# RelE/ParE-family toxin: an antibody Fv at the C-terminal helix

## The target and its site

The target is a type II toxin-antitoxin system toxin of the RelE/ParE family, from Pseudomonadota. The sequence used may be one domain of the protein.

Target sequence: MKNFKFINKQSHKEFKTLPETIRIRFANDLNAICQNKAPFSKFKHLKESVGIGAIELIENGRPAFRTIYVAKFQNTVFILHSFTKTTNGVDKKAMAIAKKRYKLISLV

The binder is an antibody Fv, with a heavy chain (HC) and a light chain (LC).

Starting Fv, HC then LC: VH: QVQLQHSGGGLEQPGGSLRISCAASGFTSNDYAMSWVRQAPGKGLQWVSTIDELFGETHYADSVRGRFTVSRDTSKNMVYLQMNSLRVEDTALYYCVKITPENSFWGQGTLVTVSS VL: DIQMTQSPATLSVSPGETVTLSCRASQSVEDYLAWYRHKAGQAPMILVSGADDRESGAPARFSGSGYGTEFTLTITSLQSEDFAVYYCLQLSDLRFTFGQGTKVEVK

Folding the sequences together gives this model.
């Protein structure tokens, strides 16, 4: 069973700022991922925009929500970025934040 | 407990070469990045180089790029800094460091002096 | 590279005073900001990580704040061992940059 870790305080704050129902759904997804099970929510691989092993959890709606994590490591699932989706296509700002934080995993 | 033990400092002429090293112990299996930081006499701290084993990358300050090479032998828990084309301004106390967002571990440093 | 600018360069103060040191980044470093105290002849000592998280070995009189590009370190009731040089360090990428340092000296 893996543990999850927020990459920094800001990523933790972003997750805590999600509406309660969304936060609970994504937390359940992350718990399943830590048990090497598939998430319950829809997801998308972000290999090109963030990095190998990066995955986006998806909660569609008005507004829509996202959480980006990396689960390729043996003991730890890293939560990189949680946000409200404000674009209809790729959210370039959110991907840039996640990509920068992805590189910082080597410091942890 | 993490320990960083330096070796290999000394005196060299401008244009010469020197290798300094750092024996690292007490690290866990998740220890992917190590760095070098230096302090010239009367100057502030200056980052020199980082080696990142997770993504297979090396990074250098502009002042040393092309002249210095950082490397690591994880089987021996050693970090090396090869310094070529040395200049007088490279004279400094060189620290091997492990810096994380939440903590840092510093060796005692090794002195490199470059003078005619 | 991200430039880190500290102010003031030198601060002359008496023991027991409260002081605030500033650090500015040329672009956002989020909360990837650490503060160090460096006394001559010793390795630098980390005081604050994550912009505002005081390290367990650091005295309670140290507190950090800030996010993005603007950061401060506050030292309340300055002690004799606090007369030293202070550095901020950004680690938002693997090309770390230190500020130039603030020297805190006795008035």
């Amino acid at each position: 069973m893996k543990n999850f870790k927020f990459i920094n305080k800001q990523s933790h704050k972003e997750f805590k700022t999600l509406p309660e129902t969304i936060r609970i759904r994504f937390a359940n997804d992350l718990n399943a991922i830590c048990q090497n099970k598939a998430p319950f929510s829809k997801f998308k691989h972000l290999k090109e925009s963030v990095g190998i092993g990066a995955i986006e959890l998806i909660e569609n709606g008005r507004p829509a929500f996202r959480t980006i994590y990396v689960a390729k490591f043996q003991n730890t699932v890293f939560i990189l970025h949680s946000f409200t989706k404000t674009t209809n296509g790729v959210d370039k700002k959110a991907m840039a934040i996640a990509k920068k934080r992805y590189k910082l995993i080597s410091l942890v | 407990q993490v320990q960083l033990q330096h070796s290999g400092g000394g005196l060299e002429q401008p244009g010469g070469s020197l290798r300094i090293s750092c024996a690292a112990s007490g690290f866990t299996s998740n220890d992917y990045a190590m760095s070098w930081v230096r302090q010239a006499p009367g100057k502030g701290l200056q980052w020199v180089s980082t080696i990142d084993e997770l993504f297979g990358e090396t990074h250098y300050a502009d002042s040393v790029r092309g002249r210095f090479t950082v490397s690591r032998d994880t089987s021996k828990n050693m970090v090396y800094l090869q310094m070529n084309s040395l200049r007088v301004e490279d004279t400094a106390l060189y620290y091997c460091v492990k810096i994380t967002p939440e903590n840092s571990f510093w060796g005692q440093g090794t002195l490199v002096t470059v003078s005619s | 590279d991200i430039q880190m600018t500290q102010s003031p360069a030198t601060l002359s103060v008496s023991p027991g005073e409260t002081v605030t040191l500033s650090c500015r980044a040329s672009q956002s470093v989020e909360d990837y900001l650490a503060w160090y105290r460096h006394k001559a002849g010793q390795a630098p000592m980390i005081l604050v990580s994550g912009a505002d998280d005081r390290e367990s070995g650091a005295p309670a009189r140290f507190s950090g704040s800030g996010y993005g590009t603007e950061f401060t370190l506050t030292i309340t009731s300055l002690q004799s061992e606090d007369f030293a040089v202070y550095y901020c360090l950004q680690l938002s990428d693997l090309r770390f940059t230190f500020g130039q340092g603030t020297k805190v000296e006795v008035k």

Residues are numbered sequentially along each chain. The structures and binding effects described here were computed, not measured, and whether any of these designs really binds is unknown.

The site is built mainly on the target's C-terminal helix, Lys100 to Leu107, with Lys9 and Gln10 from another helical stretch, Lys5 from a strand, and Ile7, Asn8, Phe73 and Val108 from loops. It is rich in positive charge, with greasy spots at Leu104, Ile105 and Leu107.

In the starting model, the binder met that charge with acids: HC Glu57 paired with target Lys103, LC Glu30 with Arg101, and LC Asp52 and Asp53 with Lys9. HC Leu54 and Phe55 covered the helix around Ser106, while LC Leu94 and Phe96 lay against Leu107. Each round below made one replacement in the incumbent, the best design so far.

## LC framework and CDR-L1

Round 1 was LC S49P, in the framework. Ser49 had no lasting contact with the target. Scoring LC S49P suggests essentially unchanged binding to the target, so the incumbent stayed. Pro49 made no lasting contact either, though HC Thr100 lost its packing against target Leu107. The likely reason for the tie is that this side chain sits away from the toxin.

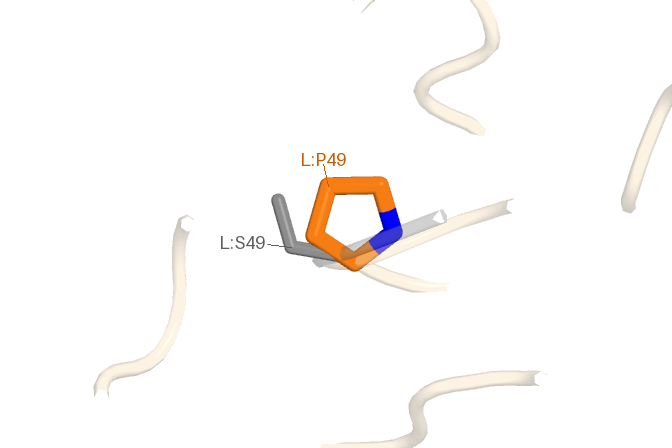
LC S49P in close-up, with the old side chain in gray and the new one in orange; no target residue (blue) is near enough to be drawn. Throughout, dashed lines are the polar contacts of just the one model drawn; a bond that most other predictions lack is treated as absent in the text.

Round 2 was LC Y32F, in CDR-L1. Tyr32 hydrogen-bonded to target Asn8 and lay against Asn8 and Leu104. Note: LC Y32F is expected to strengthen the complex with the target, by a large margin, and it became the incumbent. Phe32 gave up the hydrogen bond but kept both packing contacts. Nearby, LC Asp31 now packed against Asn8, and HC Glu102 formed a salt bridge with target Lys5. A plausible reading is that a nonpolar ring suits this spot better than one carrying a hydroxyl.

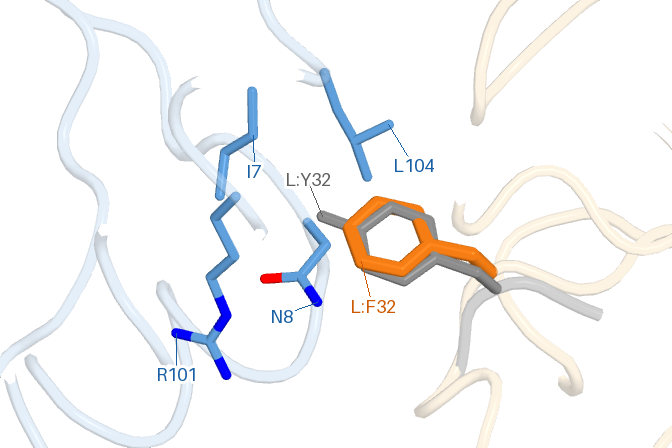
LC Y32F beside target residues Ile7, Asn8, Arg101 and Leu104.

## CDR-L3 and the CDR-L1 acid

Round 3 was LC S92D, in CDR-L3. Ser92 only grazed target Lys100 and Leu104. Think of LC S92D as a downgrade to binding, and a large one by prediction; the incumbent stayed. Yet Asp92 packed against Lys100 and formed a salt bridge with it, which looks favorable on paper. The contacts do not explain the drop.

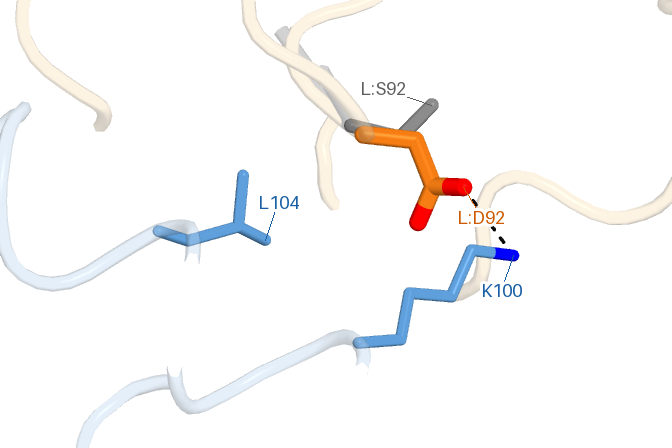
LC S92D beside target residues Lys100 and Leu104.

Round 4 was LC D31S, in CDR-L1. Asp31 hydrogen-bonded to target Asn8, packed against it, and hydrogen-bonded to the backbone of Gln10. If LC D31S is made, binding to the target is likely to be far poorer, so the incumbent stayed. The model could not place this variant reliably, so no new contacts can be described. Serine is shorter and uncharged, and the loss of the carboxylate is the probable cause.

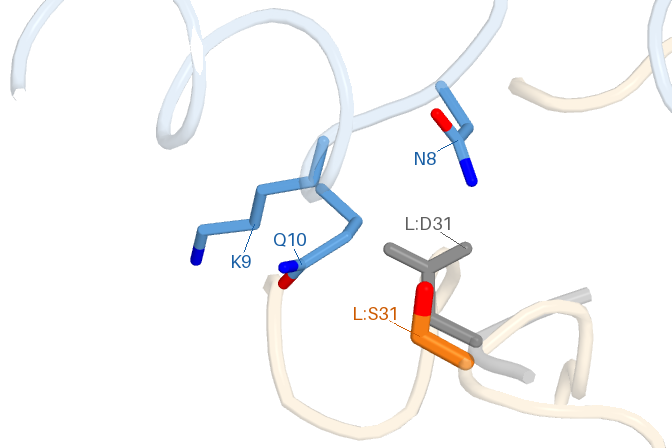
LC D31S laid onto the earlier design's pose, beside target residues Asn8, Lys9 and Gln10.

## CDR-H3 and its CDR-L3 neighbor

Round 5 was HC T100F, in CDR-H3. Thr100 packed against target Leu107. Scoring HC T100F suggests much poorer binding to the target, and the incumbent stayed. Phe100 had only a glancing contact with Leu107, and the salt bridge between HC Glu102 and target Lys5 disappeared. The bulk of the ring may have been too much for this part of the loop.

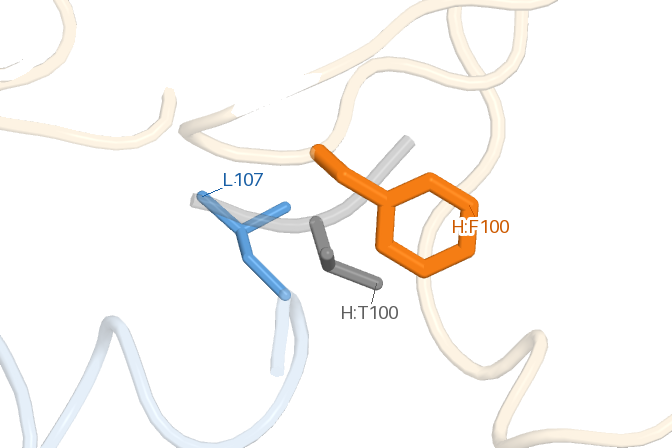
HC T100F beside target residue Leu107.

Round 6 was LC L91F, in CDR-L3. Leu91 brushed target Leu104 and Leu107 without settling on either. Note: LC L91F is expected to strengthen the complex with the target, a plain gain that made it the incumbent. Phe91 showed the same light touch on the same two residues, so the listed contacts do not account for the improvement.

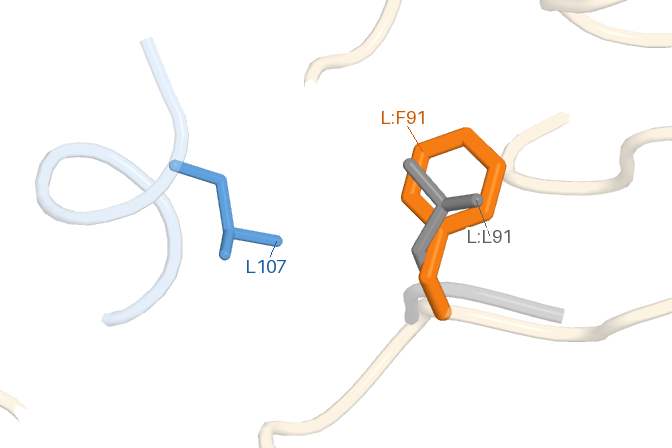
LC L91F beside target residue Leu107.

## CDR-L1 position 32 and the tip of CDR-H3

Round 7 was LC F32N, in CDR-L1. Phe32, carried forward from round 2, lay against target Asn8 and Leu104. Think of LC F32N as a downgrade to binding, again a large one in the prediction; the incumbent stayed. Asn32 hydrogen-bonded to Asn8 but no longer packed there. LC Asp31 lost its hydrogen bond and packing with Asn8, and HC Glu102 lost its salt bridge with target Lys5. One polar contact probably could not replace the ring's nonpolar surface.

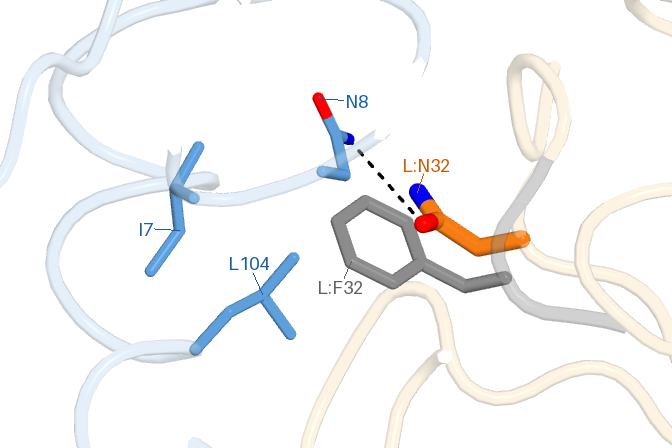
LC F32N beside target residues Ile7, Asn8 and Leu104.

Round 8 was HC P101L, in CDR-H3. Pro101 packed against target Leu107 and Val108. If HC P101L is made, binding to the target is likely to be better, and the design became the incumbent. Leu101 packed against Ile7 and Leu107, and its backbone hydrogen-bonded with the backbone of Leu107. HC Tyr32 took up packing against Val108. The added backbone bond and the fit of a greasy side chain among greasy neighbors may both have helped.

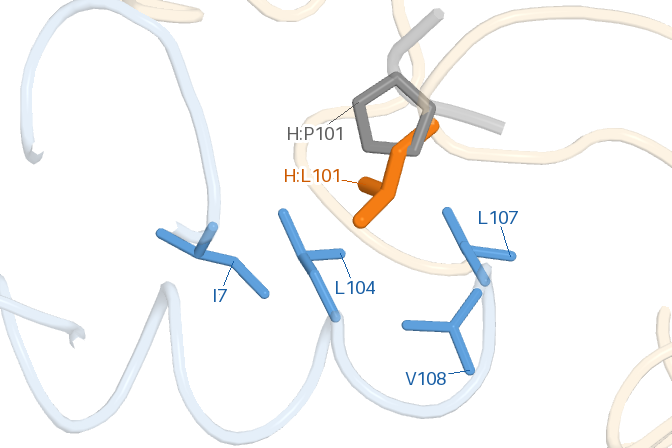
HC P101L beside target residues Ile7, Leu104, Leu107 and Val108.

Round 9 was LC F32N again, now in the new incumbent, where Phe32 packed against target Asn8, Arg101 and Leu104. Scoring LC F32N suggests far poorer binding to the target, and the incumbent stayed. Asn32 merely skimmed Asn8 and Leu104. LC Asp31 again lost its hydrogen bond and packing with Asn8, and HC Tyr32 lost Val108, while HC Phe55 gained packing against Ser106. As before, a small polar side chain seems a poor stand-in for the ring.

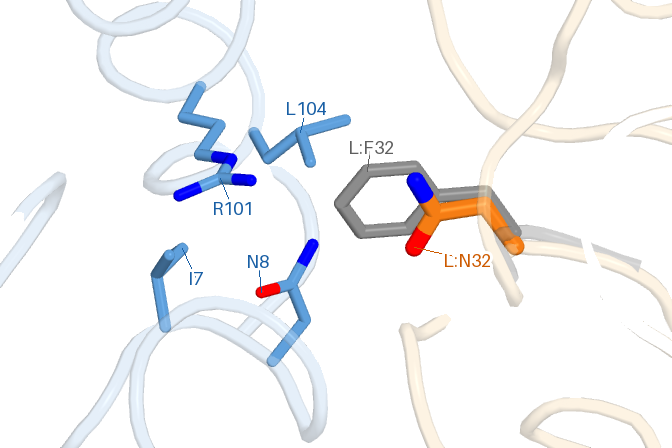
LC F32N in the later design, beside target residues Ile7, Asn8, Arg101 and Leu104.

## CDR-L3 position 91

Round 10 was LC F91P. Phe91, carried forward from round 6, now packed against target Leu107. Note: LC F91P is expected to leave the complex with the target about unchanged, and the incumbent stayed. Pro91 packed against both Leu104 and Leu107, and LC Ser92 gained a hydrogen bond to Lys100, but HC Tyr32 lost Val108. These gains and losses may roughly cancel.

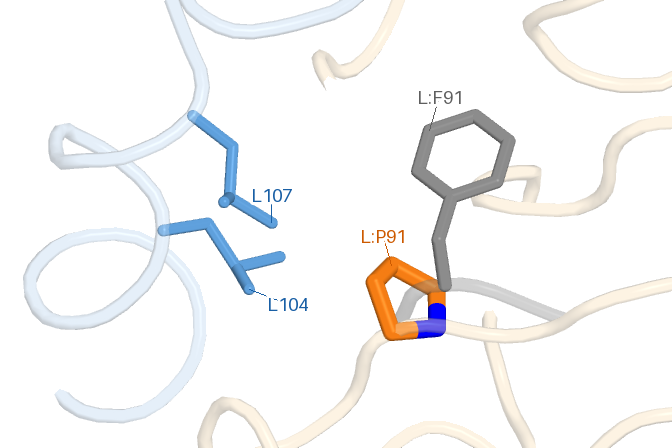
LC F91P beside target residues Leu104 and Leu107.

Round 11 was LC F91Y, at the same residue and its Leu107 contact. Think of LC F91Y as a neutral edit for predicted binding; the incumbent stayed. Tyr91 kept the packing against Leu107. Its ring is nearly the same as phenylalanine's, and the extra hydroxyl apparently neither helped nor hurt.

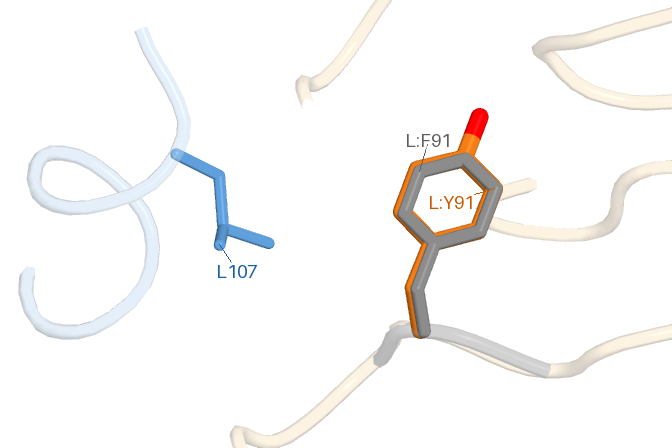
LC F91Y beside target residue Leu107.

## The CDR-L1 loop, residues 30 to 32

Round 12 was LC F32L. Phe32 still packed against target Asn8, Arg101 and Leu104. If LC F32L is made, binding to the target is likely to be much poorer, so the incumbent stayed. Leu32 held only Leu104. LC Asp31 lost its hydrogen bond to Asn8 but packed against Lys9, and the backbone of LC Gly50 hydrogen-bonded to Lys9. On the HC, Tyr32 lost Val108 and Leu54 lost Ser106. Leucine is greasy but not aromatic, which suggests that the ring itself matters here.

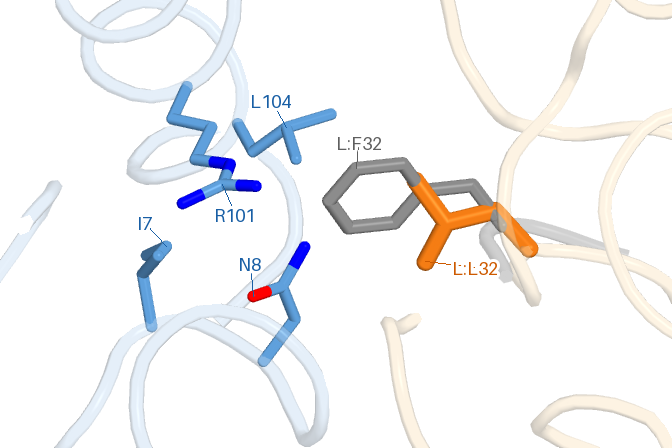
LC F32L beside target residues Ile7, Asn8, Arg101 and Leu104.

Round 13 was LC E30D. Glu30 hydrogen-bonded to target Asn8 and formed a salt bridge with Arg101. Scoring LC E30D suggests about the same binding to the target, and the incumbent stayed. Asp30 kept both contacts, while packing against Val108 passed from HC Tyr32 to HC Leu101. The shared negative charge probably explains the tie.

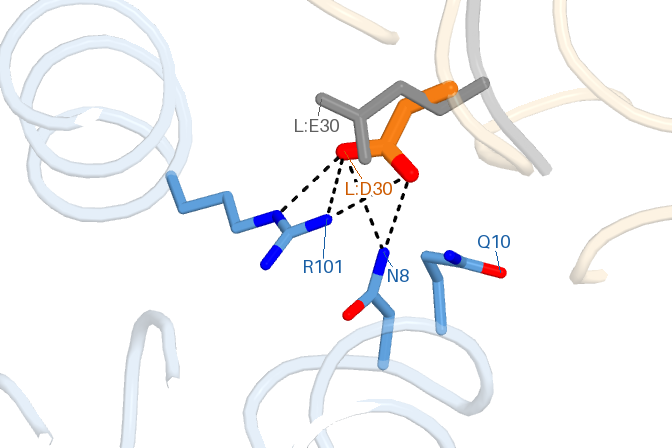
LC E30D beside target residues Asn8, Gln10 and Arg101.

Round 14 was LC D31P. Asp31 still held target Asn8 by a hydrogen bond and packing, and the backbone of Gln10 by a second hydrogen bond. Note: LC D31P is expected to weaken the complex with the target greatly, and the incumbent stayed. This variant, too, had no dependable modelled placement. Proline has no carboxylate to offer, the same lack as serine in round 4.

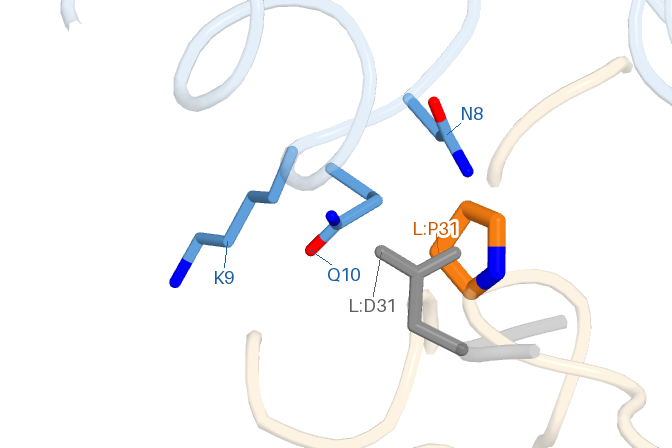
LC D31P laid onto the earlier design's pose, beside target residues Asn8, Lys9 and Gln10.

## CDR-L2 and the base of CDR-H3

Round 15 was LC D52N, in CDR-L2. Asp52 formed a salt bridge with target Lys9. Think of LC D52N as a neutral edit for binding, as far as the prediction goes; the incumbent stayed. Asn52 hydrogen-bonded to Lys9 instead. The neighboring LC Asp53 also pairs with Lys9, which may be why losing one charge cost so little.

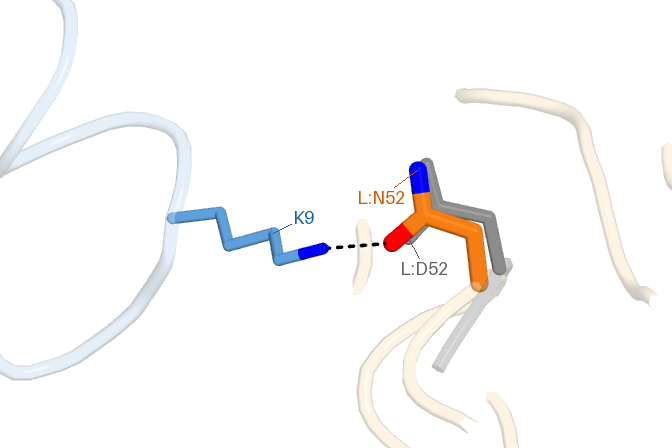
LC D52N beside target residue Lys9.

Round 16 was HC I99K, in CDR-H3. Ile99 made only slight contact with target Leu107. If HC I99K is made, binding to the target is likely to be comparable, and the incumbent stayed. Lys99 made the same slight contact, though HC Tyr32 lost Val108. A side chain so little engaged probably has little influence.

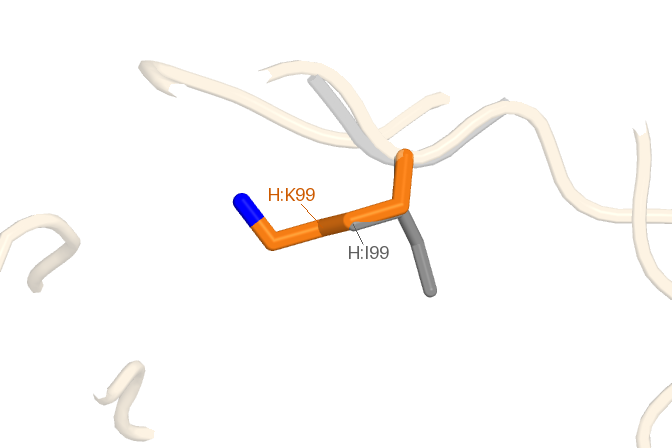
HC I99K in close-up; no target residue is near enough to be drawn.

## The final design

The best design overall was the incumbent from round 8, which differs from the start by LC Y32F + LC L91F + HC P101L. It was predicted to bind far better than the starting Fv.

Final Fv, HC then LC: VH: QVQLQHSGGGLEQPGGSLRISCAASGFTSNDYAMSWVRQAPGKGLQWVSTIDELFGETHYADSVRGRFTVSRDTSKNMVYLQMNSLRVEDTALYYCVKITLENSFWGQGTLVTVSS VL: DIQMTQSPATLSVSPGETVTLSCRASQSVEDFLAWYRHKAGQAPMILVSGADDRESGAPARFSGSGYGTEFTLTITSLQSEDFAVYYCLQFSDLRFTFGQGTKVEVK

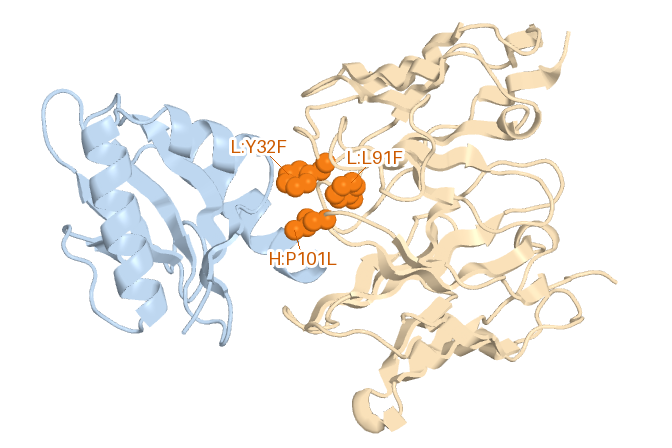
The whole final complex, with the target in pale blue, the binder in pale orange and the side chains changed from the start as orange spheres.

## What this target wants from a binder

The predictions favor a phenylalanine at LC 32, over target Asn8 and Leu104. Tyrosine, asparagine and leucine all ranked far behind it, so the spot seems to want a ring that is both aromatic and nonpolar. Beside it, LC 31 should stay aspartate, facing Asn8 and Gln10; serine and proline both fared far worse.

Around target Leu107, the predictions favor leucine over proline at HC 101 and threonine over phenylalanine at HC 100. At LC 91, phenylalanine improved on leucine, but tyrosine and proline then matched it, so an aromatic ring is not strictly required.

Acids suit the target's basic residues, within limits. Either glutamate or aspartate served at LC 30 against Arg101, and asparagine could replace aspartate at LC 52 while Asp53 still faced Lys9. An added acid is no sure gain: aspartate at LC 92 reached Lys100 and still ranked far worse, for reasons the contacts do not show. LC 49 and HC 99 tolerated the single replacement tried at each, and offer little evident leverage.